# A nanobody against a bacterial DUF302 domain-containing protein

Target, a bacterial DUF302 domain-containing protein: MRLYLLEDFTSDQITAITSRLNEMELAGAMEGIYWLPCPQELLSDVQKDHTEECGPHCMAVEINGTELRMELLVRARNKLRCECVSYASPELRAHMIKYIDDMLTELDIYV

Starting nanobody, numbered sequentially along its chain: QVQLVESGGGLVQPGRSLRLSCAASGYTIKYKVIAWYRQAPGKQRELVASIGKYIGTSYADSVKGRFTISRDNGKNTVYLQMNSLKPEDTAVYYCNVQFRDYWGQGTQVTVSS

A model of the two together, with the target as the first chain:
């Protein structure tokens, strides 16, 4: 399993991160799980071809205790198992990591 | 109560331009991922472009280089600038918060000679 892991947040920092993710309307059905949409142009050809049936494609973020974990697996929101579910390319991975880091910077959170 | 209202559609000749507007009321779009979709008769609705504060902009391959999505948070409005229009761009265009399942009436764009 490949993850982007950030840990040792304070309680106030977790609250701020959670509040922002909720404002973005990214919360999933399970508590502490959020779905970050992947930009279409950074998806693989298979993922692009599957966007209508399986998409949108996203990455899961979990807030657990004092940790934030982003799985680097690209998931299809409407299909549990498919060949379009695969680990992010280096370019997509860097973009999604920057997404998290930019949000934290705006919240004045440095880890 | 939450409304996203599309406007700016019309009938244009191929090669021309249109600018669509998506105005939000009762709803602050600053942190939302807002997307434009389109649906041609007899086809599935497809994602055209999206914009989010942290994620930036993204485009479908079929419109990249011709369409530009932008946002004015002060006016609580998202725009889609559509240049070099082609007959295959003919559709009803919708704006929506990404992942949301309810839709407005949209705005018709017809590209015909």
């Amino acid at each position: 399993m490949r993850l982007y892991l950030l840990e040792d947040f304070t309680s106030d920092q977790i609250t701020a991160i959670t509040s922002r993710l909720n404002e973005m309307e990214l919360a999933g059905a399970m508590e502490g799980i959020y779905w970050l949409p992947c930009p279409q142009e950074l998806l693989s050809d298979v993922q692009k071809d599957h966007t209508e049936e399986c998409g949108p494609h996203c990455m899961a973020v979990e807030i657990n205790g004092t940790e934030l974990r982003m799985e680097l697996l690209v998931r299809a929101r409407n299909k549990l198992r498919c060949e379009c579910v695969s680990y992010a390319s280096p370019e997509l991975r860097a973009h999604m990591i920057k997404y998290i880091d930019d949000m934290l910077t705006e919240l004045d959170i440095y880890v | 109560q939450v409304q996203l209202v599309e406007s700016g559609g019309g009938l244009v000749q191929p090669g021309r331009s249109l600018r669509l507007s998506c105005a939000a009321s009762g709803y602050t779009i600053k942190y939302k991922v807002i997307a434009w979709y389109r649906q041609a008769p007899g086809k599935q609705r497809e994602l055209v472009a999206s914009i989010g504060k942290y994620i930036g902009t993204s485009y479908a391959d079929s419109v990249k280089g011709r369409f530009t999505i932008s946002r004015d948070n002060g006016k609580n409005t998202v725009y889609l600038q559509m240049n070099s229009l082609k007959p295959e761009d003919t559709a009803v265009y919708y704006c929506n918060v990404q992942f949301r399942d309810y839709w407005g009436q949209g705005t018709q764009v017809t590209v015909s000679s």

Every structure and outcome here is a computed prediction, untested by experiment.

## The CDR2 loop

Q: We need a binder at least as good as the incumbent, for now the starting design. Does I55R clear that bar?

A: No, it is predicted to fall far short. The binder's Ile55 rests against the target's Pro37, Pro39 and Tyr99, and its backbone hydrogen-bonds to His95. With arginine, no reliable binding arrangement emerges. A long, charged side chain probably suits this nonpolar patch poorly.

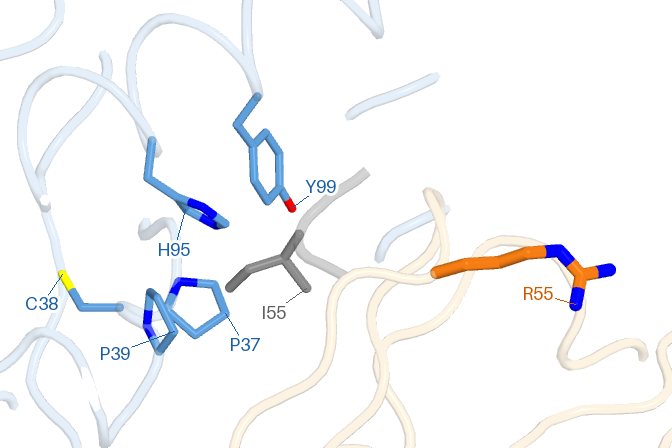
I55R overlaid on the earlier pose, with the old side chain gray, the new one orange, and the target's Pro37, Pro39, His95 and Tyr99 blue. Each close-up shows one of several predicted models, with close polar atoms joined by dashes; the text goes by what most predictions agree on, which may be fewer bonds.

Q: Does T57V gain or lose affinity relative to the incumbent?

A: Neither; predicted affinity is about the same. Threonine and valine both only graze the target's Glu41, so trading a hydroxyl for a methyl seems to matter little. The incumbent stays.

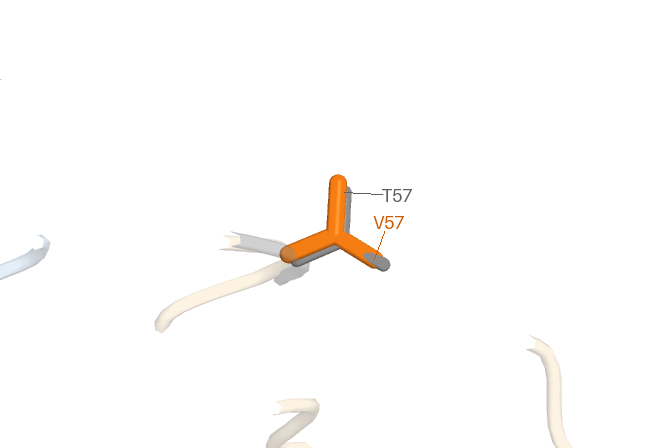
T57V, with no target residue near enough to draw.

## The CDR3 loop

Q: Does F99L hold the target more firmly than the incumbent does?

A: Yes, more firmly in the prediction. The binder's Phe99 lies against the target's Leu26, Pro37, Pro56 and Arg77. Leucine keeps both prolines and exchanges the others for Trp35 and Cys58, suggesting that a branched side chain settles better among these strand residues than a flat ring. The binder's Arg100 also gains packing on the target's Glu25. F99L is carried forward.

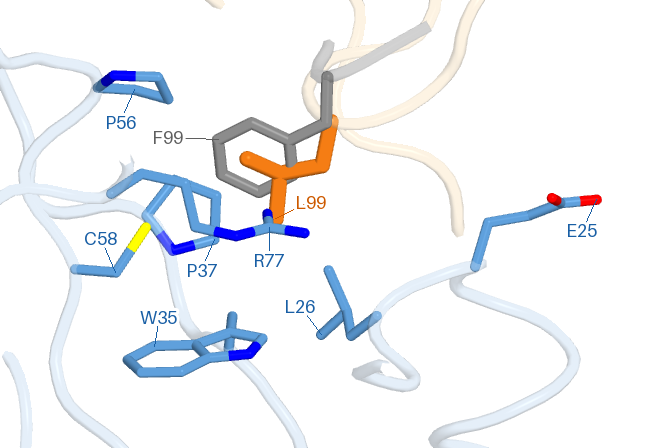
F99L among the target's Leu26, Trp35, Pro37, Pro56, Cys58 and Arg77.

Q: Does L99N measure up to the new incumbent?

A: No, it is predicted to fall short. Asparagine loses leucine's packing and merely brushes the target's Pro56, Cys58 and Arg77. The two side chains are similar in size, so this site appears to want nonpolar character. Leucine stays.

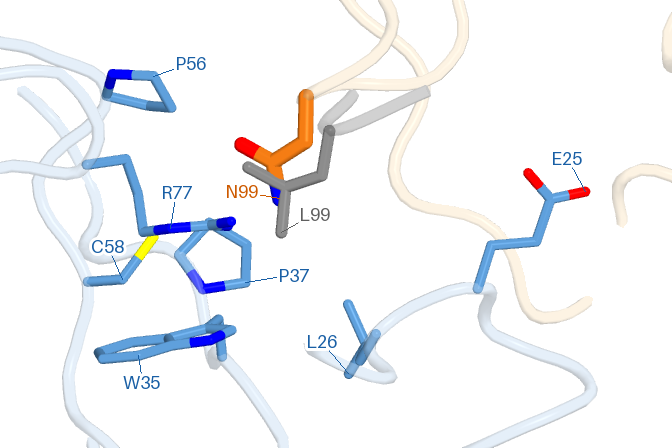
L99N near the target's Trp35, Pro37, Pro56, Cys58 and Arg77.

Q: Does R100G gain or lose affinity?

A: It loses predicted affinity. The binder's Arg100 packs against the target's Glu25, forms a salt bridge with it and hydrogen-bonds to its backbone. Glycine makes no lasting contact and may also loosen the loop. This step cannot separate those effects, and arginine remains.

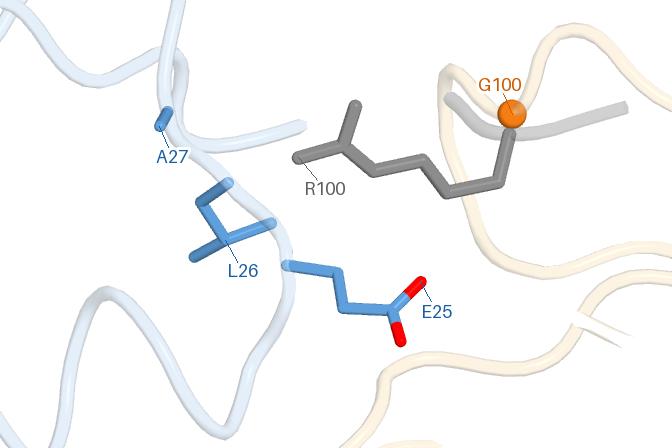
R100G beside the target's Glu25, Leu26 and Ala27.

## Back to CDR2

Q: Is the target bound more firmly with Y54W?

A: No, less firmly in the model. The binder's Tyr54 lies against the target's helical residues Met24, Tyr99, Asp102, Met103 and Glu106, and hydrogen-bonds to Arg20 and Glu106. Tryptophan keeps the packing and touches Arg20, but makes neither hydrogen bond. Extra ring surface apparently cannot replace them.

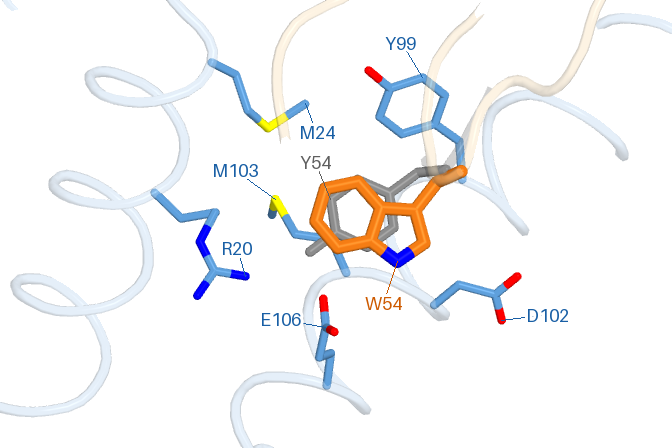
Y54W among the target's Arg20, Met24, Tyr99, Asp102, Met103 and Glu106.

Q: Does Y54N clear the incumbent's bar?

A: No, the prediction falls far below it, and the nanobody finds no dependable placement. Asparagine can form hydrogen bonds, but it probably lacks both the reach and the broad surface of tyrosine.

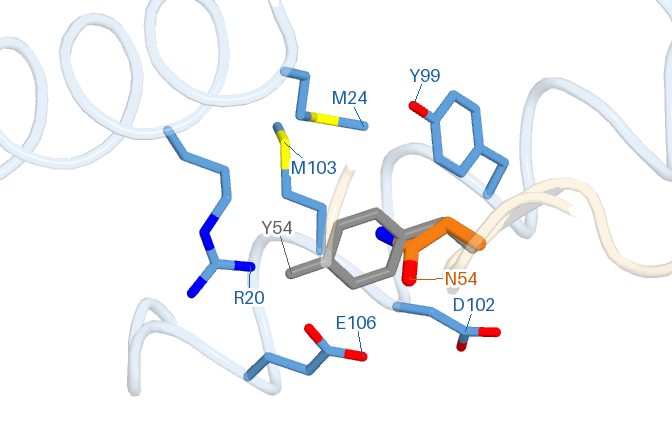
Y54N with the target's Arg20, Met24, Tyr99, Asp102, Met103 and Glu106.

Q: Does I55T gain or lose affinity?

A: It loses computed affinity. Threonine preserves the backbone hydrogen bond to the target's His95 and the contact with Tyr99, but gives up isoleucine's packing on Pro37, Cys38 and Pro39. It is branched like isoleucine, yet seemingly too short and polar to cover that stretch.

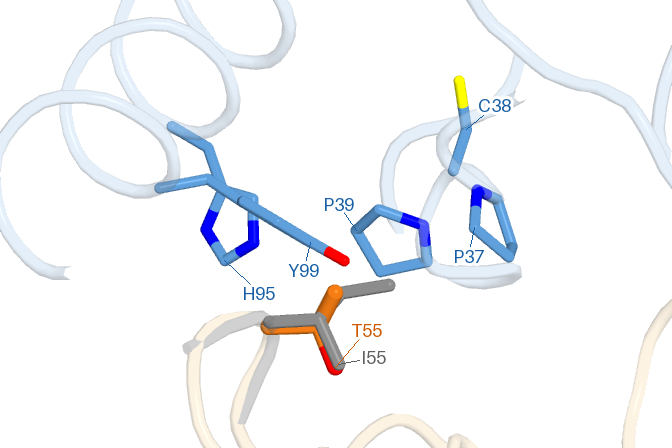
I55T beside the target's Pro37, Cys38, Pro39, His95 and Tyr99.

Q: Does S58H give a firmer hold?

A: No, the predicted hold is far weaker. The binder's Ser58 nestles against the target's Pro39 and Glu41 and hydrogen-bonds to the backbone of Gln40. Histidine yields no trustworthy complex, perhaps because its ring cannot fit so close to the target's main chain. The incumbent still carries only F99L.

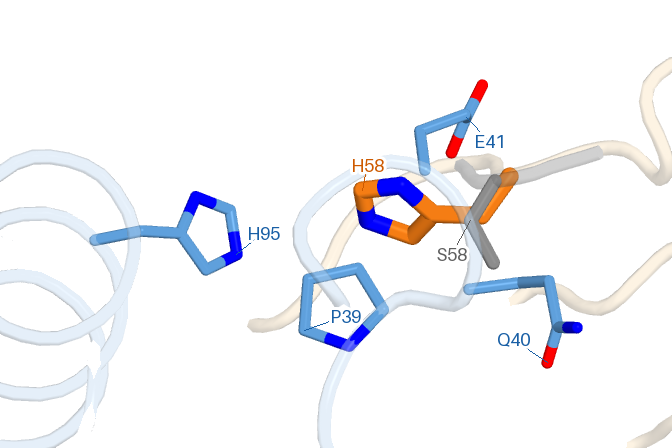
S58H near the target's Pro39, Gln40, Glu41 and His95.

## CDR3 and CDR1

Q: Is Q98I at least as good as the incumbent?

A: Yes, and it is predicted to surpass it. In CDR3, Gln98 touches only the target's Pro37, whereas isoleucine reaches Pro56 as well. Proline rings offer nonpolar surface, which plausibly suits a hydrocarbon better than an amide. The binder's Tyr102 also gains a hydrogen bond to the target's Glu25, although Leu99 slips off Pro37. Q98I joins F99L.

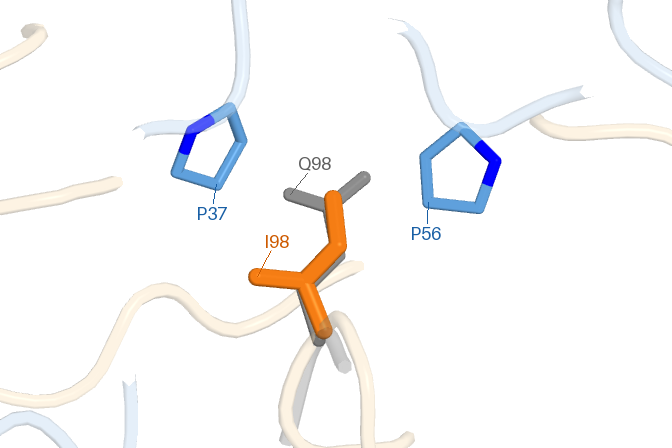
Q98I with the target's Pro37 and Pro56.

Q: Does R100K gain or lose affinity?

A: Neither; computed affinity is roughly conserved. Lysine still lies against the target's Glu25, but loses arginine's salt bridge and its hydrogen bonds to the backbones of Glu25 and Ala27. Taken with the glycine result, this suggests that a long, positive side chain here matters more than those particular bonds. The incumbent keeps arginine.

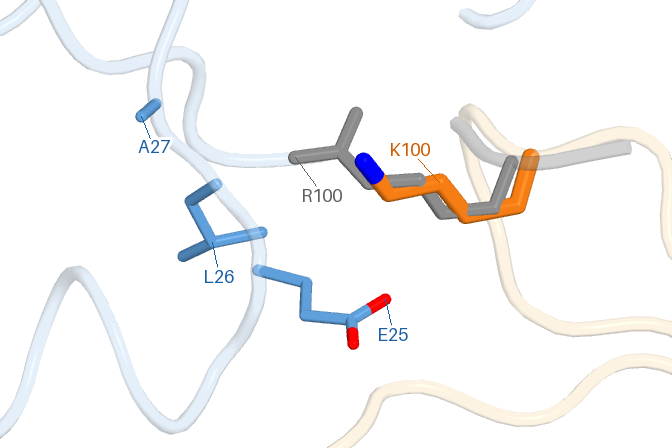
R100K beside the target's Glu25, Leu26 and Ala27.

Q: Does Y31L leave the target more firmly bound?

A: Yes, more firmly according to the model. In CDR1, Tyr31 packs on the target's Arg20 and Glu23 and hydrogen-bonds to Arg20. Leucine gives up that bond, keeps both packing partners and adds Met24, while the binder's Leu99 regains the target's Pro37. A closer nonpolar fit along the helix may outweigh the lost bond. This mutation is kept too.

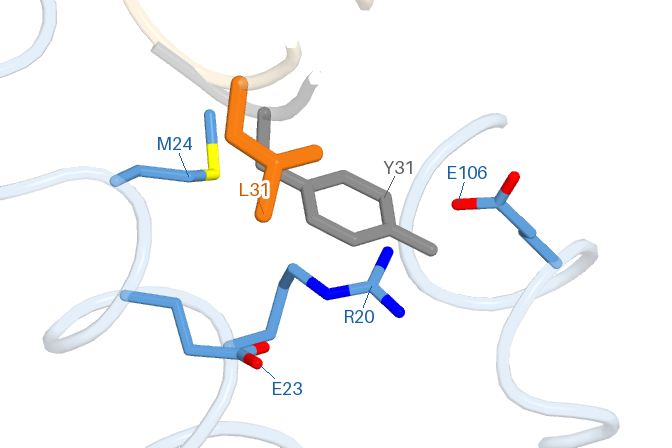
Y31L near the target's Arg20, Glu23, Met24 and Glu106.

## Across CDR2 and CDR3

Q: Does Y54F clear the bar?

A: No, it is predicted to miss by a wide margin. Phenylalanine keeps tyrosine's packing, but without the hydroxyl both hydrogen bonds, to the target's Arg20 and Glu106, disappear. The binder's Leu31 also loses Arg20, and its Lys53 now sits near that like charge. Together, the substitutions at position 54 suggest that it needs both ring and hydroxyl.

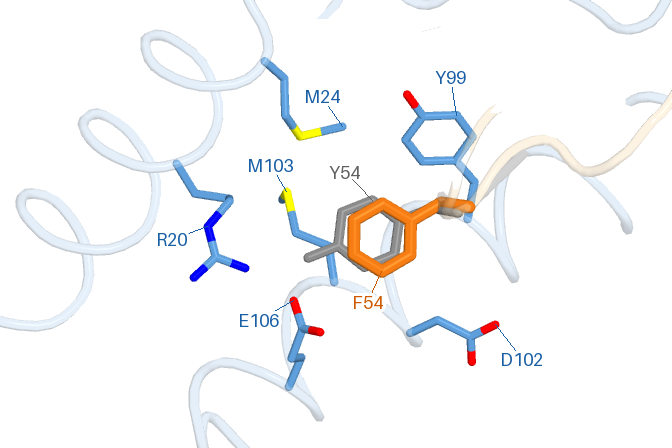
Y54F among the target's Arg20, Met24, Tyr99, Asp102, Met103 and Glu106.

Q: Does I55N gain or lose affinity?

A: It loses a great deal of predicted affinity, and no convincing complex forms. Isoleucine covers the target's Pro37, Cys38, Pro39 and Tyr99, where an amide is probably a poor substitute. As with arginine and threonine, polarity appears unwelcome here.

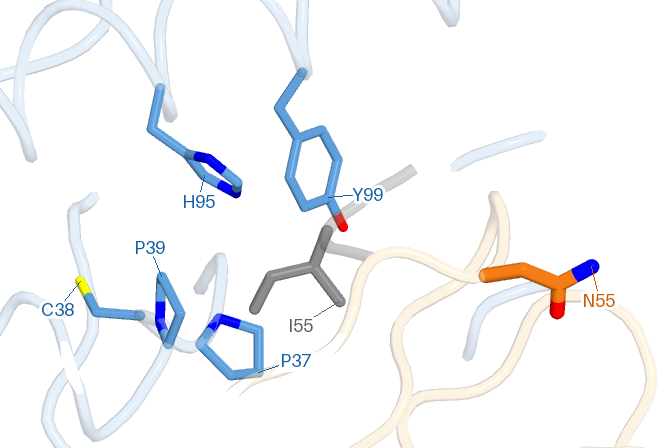
I55N overlaid on the earlier pose, beside the target's Pro37, Cys38, Pro39, His95 and Tyr99.

Q: Does I98Y grip the target more firmly?

A: No, the modelled grip is weaker. Tyrosine touches the same target prolines as isoleucine, Pro37 and Pro56, so those contacts do not explain the loss. The larger ring may shift the whole nanobody: its Leu31 leaves the target's Met24, and its framework Glu46 approaches the target's similarly charged Glu52. Isoleucine stays.

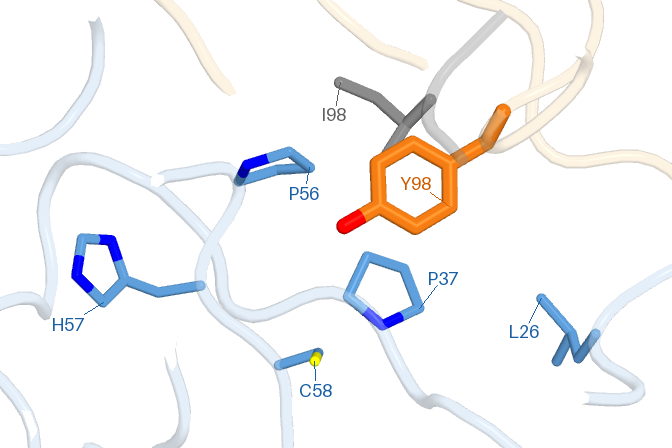
I98Y near the target's Leu26, Pro37, Pro56, His57 and Cys58.

Q: Does Y59N meet the incumbent's standard?

A: Yes, it roughly matches it in the prediction. This CDR2 residue hydrogen-bonds to the target's Glu41 through its own backbone, which asparagine does too. The binder's Lys64 loses a salt bridge to Glu41 without evident cost. With no clear gain, tyrosine is retained.

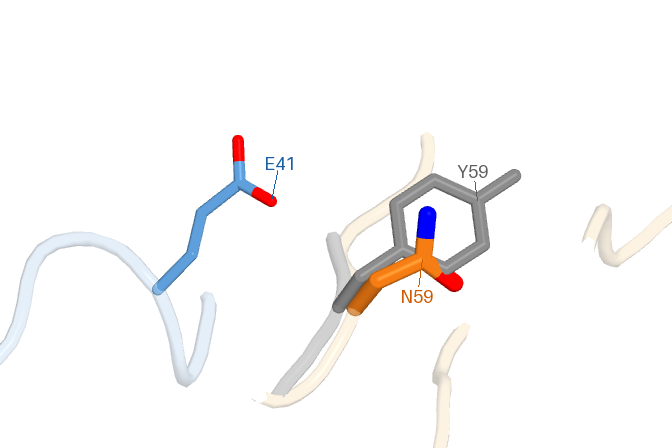
Y59N beside the target's Glu41.

## The whole interface

The best design carries Y31L, Q98I and F99L. It is predicted to bind far better than the starting nanobody, though its modelled interface is only moderately certain.

Final sequence: QVQLVESGGGLVQPGRSLRLSCAASGYTIKLKVIAWYRQAPGKQRELVASIGKYIGTSYADSVKGRFTISRDNGKNTVYLQMNSLKPEDTAVYYCNVILRDYWGQGTQVTVSS

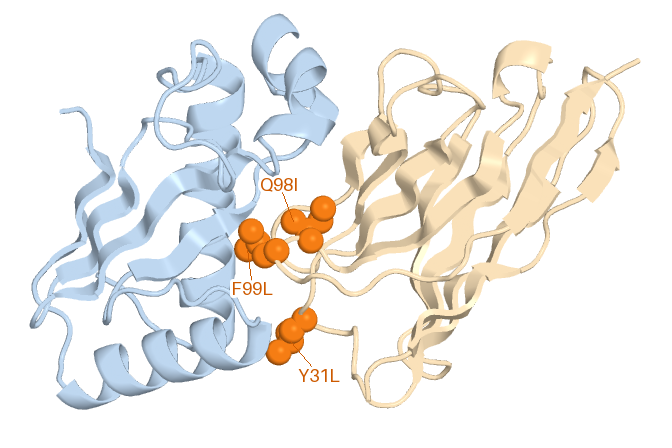
The final complex, with the target pale blue, the binder pale orange and the changed side chains as orange spheres.

What does this target want from a binder? The predictions favor keeping the core of CDR2: Tyr54 to supply a ring and a hydroxyl for the target's Arg20 and Glu106, nonpolar Ile55 over the target's Pro37 to Pro39, and small Ser58 against the backbone of the target's Gln40.

Around that core, they favor branched hydrocarbon side chains: Leu31 against the helix bearing the target's Met24, and Ile98 and Leu99 around the target's Trp35, Pro37 and Pro56. Binder position 100 does well with arginine or lysine beside the target's Glu25, while positions 57 and 59 tolerate the substitutions tried.

They argue against polar side chains at binder positions 55 and 99, aromatic rings at 31, 98 and 99, bulk at 58, glycine at 100, and giving up the tyrosine at 54.